# Antibody design against a Paracoccaceae carrier domain-containing protein

Target sequence: MTKLDADQVIAWTTKYLTDFLDLPPEAFDLDAEFAALGLDSVDSVIIGGAFEETFNCEIDATLFLRNANLRSLIDDLRQSGLVA

Starting antibody Fv, numbered sequentially along its heavy (HC) and light (LC) chains: VH: QVQLTESGPGLVAPSQSLSITCTVSGFSLTDYKVHWVRQPPGKGLEWLVVIWWDDDKYYNSALKSRLSISKDNSKSQVFLKMNSLQTDDTAMYYCARLGNFAYWGQGTTLTVSS VL: DIELTQSPATLSVTPGDSVSLSCRASQSVSSALHWYQQKSHESPRLLIKYAFVSMSGIPSRFSGSGSGTDFTLSINSVETEDFGMYFCQQSFSDAYTFGGGTKLEIK

Folding the sequences together gives this model.
């Protein structure tokens, strides 16, 4: 019933990824490709777990693997009904 | 090349305030967050506060009422202030960049004594 | 803030022994738990990030495991250079915390 706010998810994910990958904030925007930024499959699982704990939700284990960037990830979460 | 260097007063009387400066090089404060951590002699590490590149700040909840943090991006300096010092605030004070890699300053010693 | 409880407080061992250091979180930190080594008069050195990822240059005898609330640092066949303090640290919360430390000392 209570869906996540897209802006909250964008803000959290942006800060998490910049910190996790040790990148400056200008390296990241909604269209920046996760793979080009250095995110691998182990990283994607770690981030997915952190997402679930932070937002107290369940996500598909492949969410960060199957989405090339944050824009795609937000669209995916909207389609699954987790994000408004 | 990433370096952090602390500078502070060394000796301070009880009830006064601590002011210490972290000067960074090899990275920009508009790009990375900086943490303060202290270590009393012979004891463990205590995380104090962080200031993010966008000026967001988060504090150790037990110390929040006595701590403030600020920065000057153009001078590459981060400033820590702690009020109402007591003898148990005696410690080595570190600034650090803690993320995918950990970069620590060498620390500056604060002694709180009358 | 998330409390981290390390046990034991002190481990007295002979070089060649294998040891396990425990870190327990008061609430889940997912995999955002990191291990540091600190020798006398030195700044802490990051050994293991995100529960199990070894930093470059760390001897293979060090390994990490766990997720959620219970974490372990293992040192297989302790060497004399390994004696010192070990701290866990969580980065799951915006406010970080360190554990109280485990002292690894020669018996």
């Amino acid at each position: 019933m209570t869906k996540l706010d897209a802006d909250q998810v964008i803000a959290w994910t942006t800060k998490y990824l910049t910190d996790f990958l040790d990148l400056p904030p200008e390296a990241f925007d909604l269209d920046a490709e996760f793979a080009a930024l250095g995110l691998d499959s182990v990283d994607s699982v770690i981030i997915g777990g952190a997402f679930e704990e932070t937002f107290n939700c369940e996500i598909d284990a492949t969410l960060f693997l199957r989405n090339a960037n944050l824009r795609s990830l937000i669209d995916d979460l909207r389609q699954s009904g987790l994000v408004a | 090349q990433v370096q952090l260097t602390e500078s502070g007063p060394g000796l301070v009387a009880p009830s006064q305030s601590l002011s210490i400066t972290c000067t960074v090089s090899g990275f920009s404060l508009t790009d990375y967050k900086v943490h303060w951590v202290r270590q009393p002699p012979g004891k463990g590490l205590e995380w104090l506060v962080v200031i993010w590149w966008d000026d967001d700040k988060y504090y150790n909840s037990a110390l929040k009422s006595r701590l403030s943090i600020s920065k000057d991006n153009s001078k590459s300096q981060v400033f820590l202030k702690m009020n109402s010092l007591q003898t148990d605030d005696t410690a080595m004070y570190y600034c650090a960049r803690l993320g995918n890699f950990a970069y620590w300053g060498q620390g500056t010693t604060l002694t709180v004594s009358s | 803030d998330i409390e981290l409880t390390q046990s034991p407080a002190t481990l007295s061992v002979t070089p060649g022994d294998s040891v396990s250091l425990s870190c327990r979180a008061s609430q889940s930190v997912s995999s955002a738990l990191h291990w540091y080594q600190q020798k006398s008069h030195e700044s802490p050195r990051l050994l293991i990030k995100y529960a199990f990822v070894s930093m470059s240059g760390i001897p293979s005898r060090f390994s990490g495991s766990g997720s959620g609330t219970d974490f372990t640092l293992s040192i297989n066949s302790v060497e004399t250079e390994d004696f010192g303090m070990y701290f866990c640290q969580q980065s799951f919360s915006d406010a970080y915390t360190f554990g109280g430390g485990t002292k690894l000392e020669i018996k």

Every structure and binding outcome here is computed, and none comes from measurement.

## CDR-H3 and the light-chain loops

Trial 1 changes HC Phe101 to Arg and LC Tyr50 to Phe. The former grazes target Asp22 from CDR-H3, while the latter, in CDR-L2, packs against target Phe20 and Ile46. In the starting design, this pair seems strongly unfavorable to predicted binding. No reliable pose emerges, so the start remains the current lead. The lost hydroxyl or the new charge could be responsible.

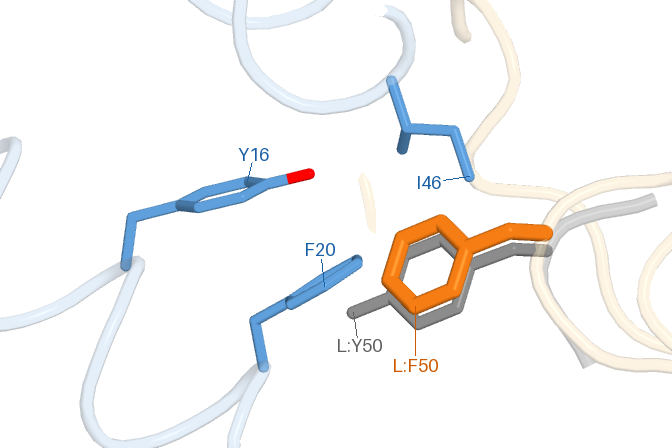
LC Tyr50 to Phe near target Tyr16, Phe20 and Ile46, with the old side chain gray, the new one orange and the target blue. Here and below, any dashes link polar atoms that lie close in one sampled model; only those that persist from model to model count as bonds in the text.

Trial 2 combines LC Ser31 to Phe, at a light CDR-L1 contact with target Ile46, and LC Tyr50 to Gly. The modelled complex is much less stable, with no dependable pose, and both are discarded. Glycine removes the ring that covers target Phe20 and Ile46, and a neighboring phenylalanine may not fill the same space.

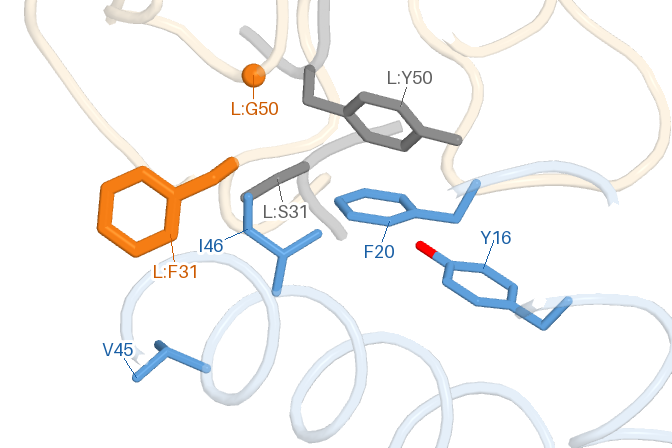
LC Tyr50 to Gly and LC Ser31 to Phe near target Tyr16, Phe20, Val45 and Ile46.

Trial 3 makes HC Phe101 to Lys, beside target Asp22, and LC Val53 to Met, at a CDR-L2 position with no consistent target contact. The predicted effect is an improvement, and this becomes the current lead. HC Lys101 still only grazes Asp22, while LC Met53 brushes target Phe20, Asp43 and Ile46. HC Asn100 also gains a backbone-to-backbone hydrogen bond with target Asp19. Methionine's longer reach may help, though neither replacement is tested alone.

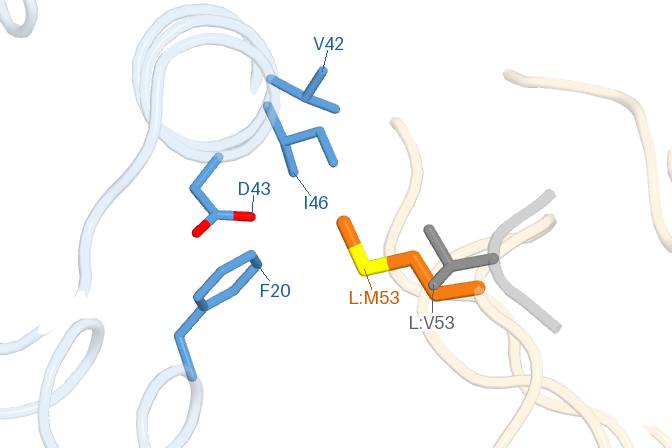
LC Val53 to Met near target Phe20, Val42, Asp43 and Ile46.

Trial 4 changes HC Asn100 to Gly and HC Lys101 to Leu. Besides its backbone bond, the asparagine rests against target Phe20, Leu21 and Asp22, which the lysine barely reaches. The computed verdict is an improved binder, and both replacements join the current lead. HC Gly100 keeps the bond to target Asp19, HC Leu101 packs against Asp22, and LC Met53 settles onto Phe20. A backbone bond needs no side chain, and glycine may let the loop fit more closely.

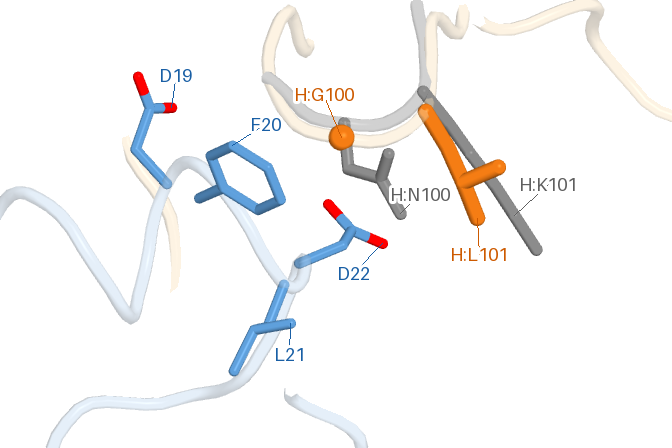
HC Asn100 to Gly and HC Lys101 to Leu near target Asp19, Phe20, Leu21 and Asp22.

## The target loop around Asp22

Trial 5 tries HC Arg97 to Ser and LC Ser30 to Tyr. The arginine forms a salt bridge with target Asp22, and the CDR-L1 serine skims target Gly49, Ala50 and Glu53. The prediction reads as a large loss in affinity, with no trustworthy pose, so the current lead stands. Serine cannot replace the charge pairing, and tyrosine may be too bulky beside the target helix.

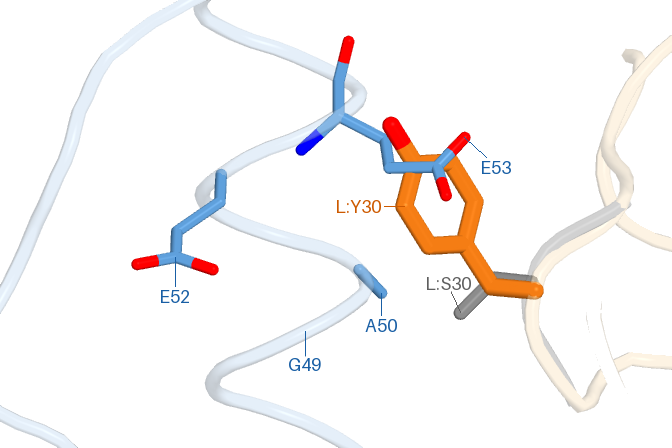
LC Ser30 to Tyr, overlaid on the earlier pose, near target Gly49, Ala50, Glu52 and Glu53.

Trial 6 pairs HC Tyr32 to Glu with HC Leu101 to Gly. Both original residues pack against target Asp22, and the CDR-H1 tyrosine also hydrogen-bonds to its backbone and contacts target Leu23. Predicted binding worsens sharply, and the pair is dropped. The pose is uncertain, but less packing and an acid beside Asp22 are plausible causes.

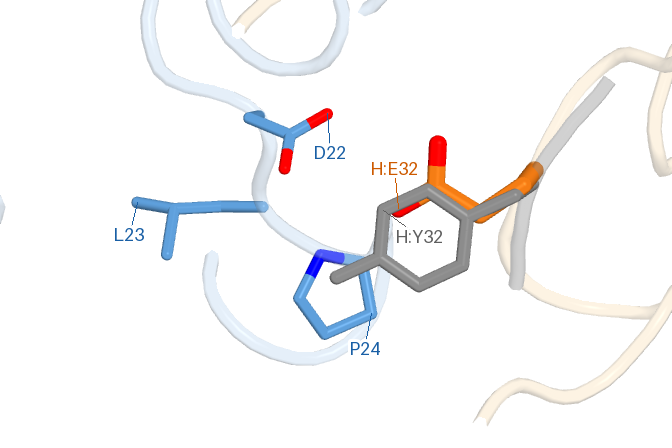
HC Tyr32 to Glu, overlaid on the earlier pose, near target Asp22, Leu23 and Pro24.

Trial 7 takes HC Tyr32 to Gly at that same loop contact, along with HC Asp56 to Asn in CDR-H2, where the aspartate forms a salt bridge with target Lys15. Placed in the current lead, these appear highly unfavorable to modelled binding and are not kept. No clear pose results. No acid is added this time, so losing the ring may matter in itself, although the neutralized aspartate could also explain the outcome.

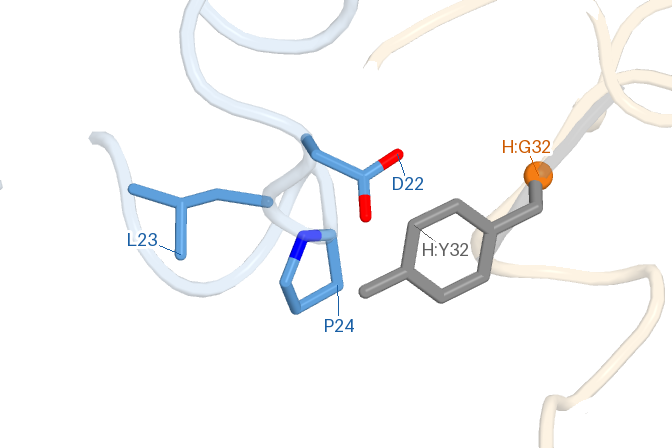
HC Tyr32 to Gly, overlaid on the earlier pose, near target Asp22, Leu23 and Pro24.

Trial 8 makes HC Arg97 to Gly, at the salt bridge to target Asp22, and LC Tyr50 to Asp, over target Phe20 and Ile46. With both, the complex is expected to be far less stable, and the current lead stays. The model finds no convincing pose. Either removing the bridge or putting a charge against a hydrophobic patch could be costly.

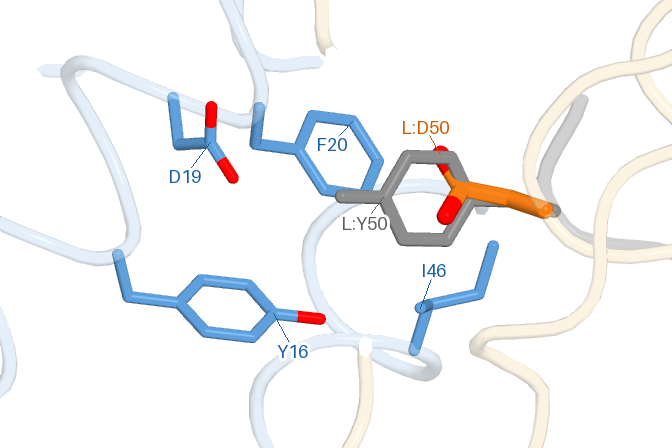
LC Tyr50 to Asp, overlaid on the earlier pose, near target Tyr16, Asp19, Phe20 and Ile46.

## Around target Lys15 and Asp19, and the flanking contacts

Trial 9 changes HC Lys33 to Arg and LC Ser31 to Val. The CDR-H1 lysine forms a salt bridge with target Asp19, and the serine lightly touches target Ile46. The computed effect is a steep reduction in binding, with no settled pose, and neither is retained. The original contacts do not explain this, since arginine keeps the charge and valine could suit isoleucine. Shape may be the constraint.

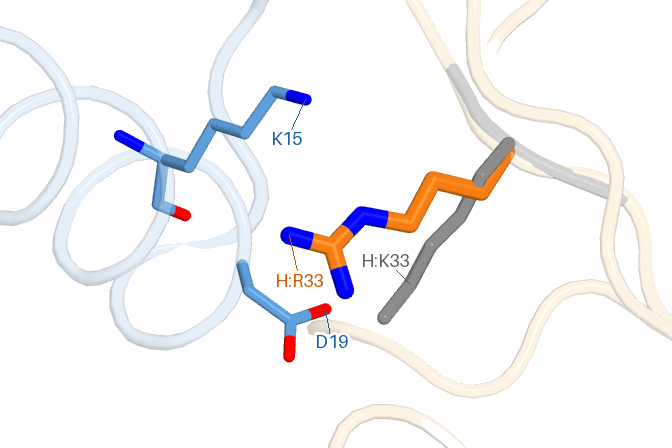
HC Lys33 to Arg, overlaid on the earlier pose, near target Lys15 and Asp19.

Trial 10 combines HC Asp31 to Val with HC Leu101 to Asp. The CDR-H1 aspartate lies against target Pro24, near the like charge of target Glu26, while the leucine rests on target Asp22. The predicted verdict is a severely impaired binder without a reliable pose, so it is set aside. Any relief of repulsion near Glu26 may be outweighed by new repulsion at Asp22.

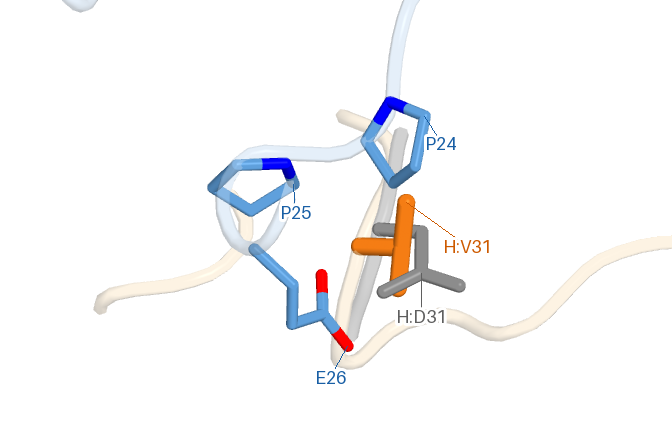
HC Asp31 to Val near target Pro24, Pro25 and Glu26.

Trial 11 tries HC Gly99 to Lys, where CDR-H3 just reaches target Asp19, and LC Tyr50 to Ser, at the contact with target Phe20 and Ile46. The model points to a major loss in affinity, leaving the current lead in place. The pose is unresolved. Lysine complements Asp19 in charge but may lack room, and serine offers a hydroxyl without the ring's packing surface.

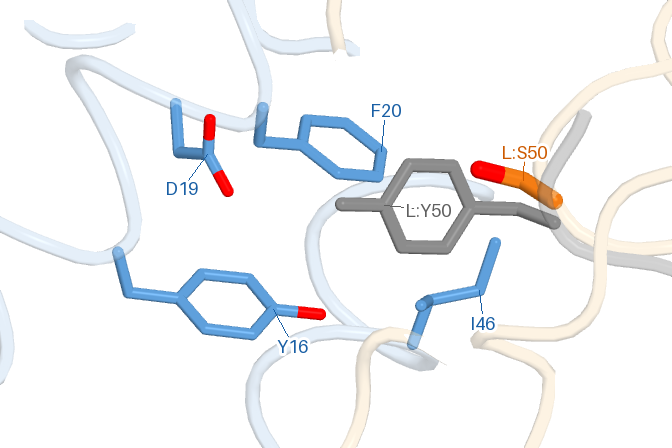
LC Tyr50 to Ser near target Tyr16, Asp19, Phe20 and Ile46.

Trial 12 makes HC Gly99 to Glu, beside target Asp19, and HC Leu101 to Met, against target Asp22. Modelled binding falls steeply, no firm pose is found, and both are rejected. Glutamate could repel Asp19, but variants with either charge at HC position 99 fare poorly, so crowding is a possible common cause.

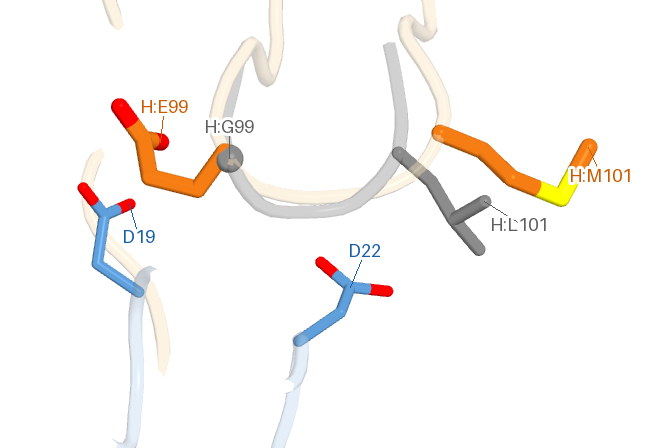
HC Gly99 to Glu and HC Leu101 to Met, overlaid on the earlier pose, near target Asp19 and Asp22.

Trial 13 pairs HC Asp56 to Tyr, at the salt bridge to target Lys15, with LC Phe52 to Leu, where a CDR-L2 ring packs against target Val42 and Ile46. Together they seem very unfavorable to predicted binding, and the current lead is unchanged. No credible pose emerges. Tyrosine gives up the charge pairing, and leucine may cover the hydrophobic patch less fully.

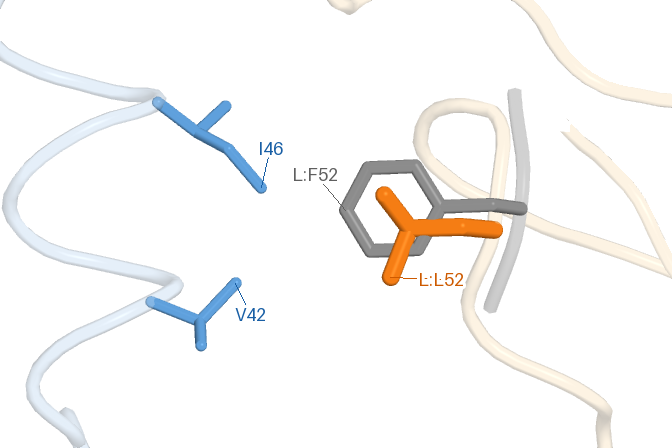
LC Phe52 to Leu near target Val42 and Ile46.

## CDR-L1 and the target helices

Trial 14 changes LC Ser30 to Ala and LC Ala32 to Asn. The serine skims target Gly49, Ala50 and Glu53, while the alanine has no lasting target contact. The complex is predicted to be more stable, making this the current lead. LC Ala30 packs against Glu53, and LC Asn32 both hydrogen-bonds to and packs against target Tyr16. These contacts apparently outweigh the loss of a hydrogen bond between LC Tyr96 and target Asp19, though the credit cannot be divided.

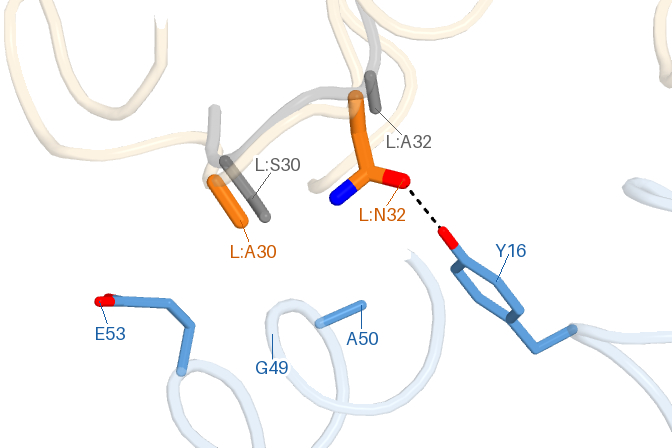
LC Ser30 to Ala and LC Ala32 to Asn near target Tyr16, Gly49, Ala50 and Glu53.

Trial 15 makes HC Asp54 to Tyr and LC Asn32 to Val. The CDR-H2 aspartate forms a salt bridge with target Lys15, and the asparagine bonds to target Tyr16. The predicted effect is a large reduction in binding, with no dependable pose, and neither is adopted. Earlier leads tolerate alanine at LC position 32, so the lost salt bridge or valine's branched shape may matter more than the missing hydrogen bond.

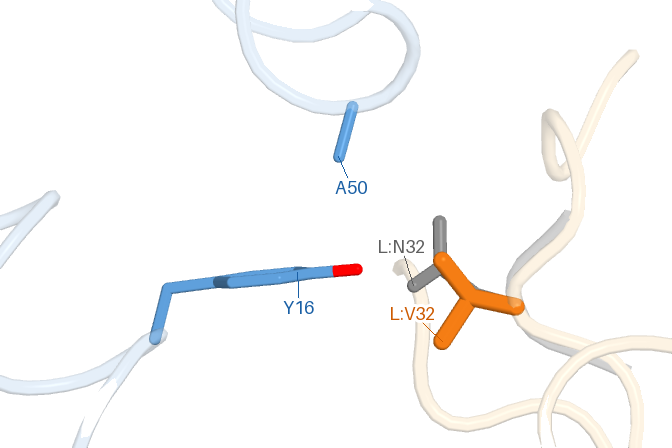
LC Asn32 to Val, overlaid on the earlier pose, near target Tyr16 and Ala50.

## The interface as a whole

The best design comes from trial 14 and carries HC Gly100, HC Leu101, LC Ala30, LC Asn32 and LC Met53. It has a confidently modelled interface and is predicted to bind far better than the start.

Final sequence: VH: QVQLTESGPGLVAPSQSLSITCTVSGFSLTDYKVHWVRQPPGKGLEWLVVIWWDDDKYYNSALKSRLSISKDNSKSQVFLKMNSLQTDDTAMYYCARLGGLAYWGQGTTLTVSS VL: DIELTQSPATLSVTPGDSVSLSCRASQSVASNLHWYQQKSHESPRLLIKYAFMSMSGIPSRFSGSGSGTDFTLSINSVETEDFGMYFCQQSFSDAYTFGGGTKLEIK

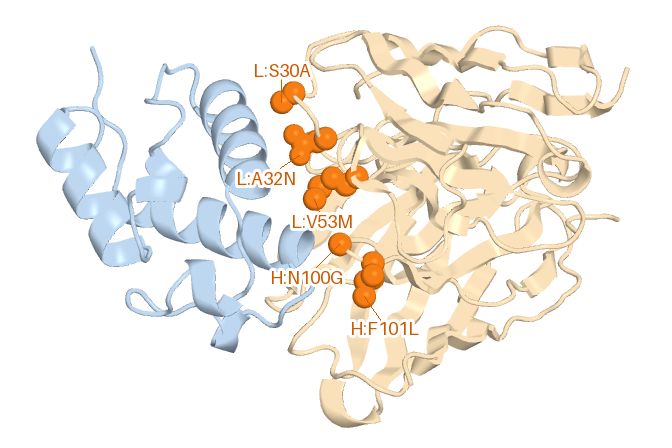
The final complex, with the target pale blue, the binder pale orange and side chains that differ from the start as orange spheres.

Because the replacements come in pairs, individual preferences are inferences. The predictions favor matched charges on the heavy chain: HC Asp54 and Asp56 for target Lys15, HC Lys33 for target Asp19, and HC Arg97 for target Asp22. HC Trp52 and Trp53 add packing against Lys15, and HC Tyr32 holds the target's Asp22 loop. In CDR-H3, glycines at HC positions 99 and 100, followed by leucine, suit the close approach to that loop.

On the light chain, the predictions favor LC Tyr50, Phe52 and Met53 over the hydrophobic patch of target Phe20, Val42 and Ile46. They also favor small residues at LC positions 30 and 31 and a polar LC Asn32 facing target Tyr16, with LC Phe92 against target Glu53 and Thr54. They argue against breaking the salt bridges, adding acids near target Asp19 or Asp22, replacing the contacting aromatic residues, and adding bulk at HC Gly99 or LC positions 30 and 31.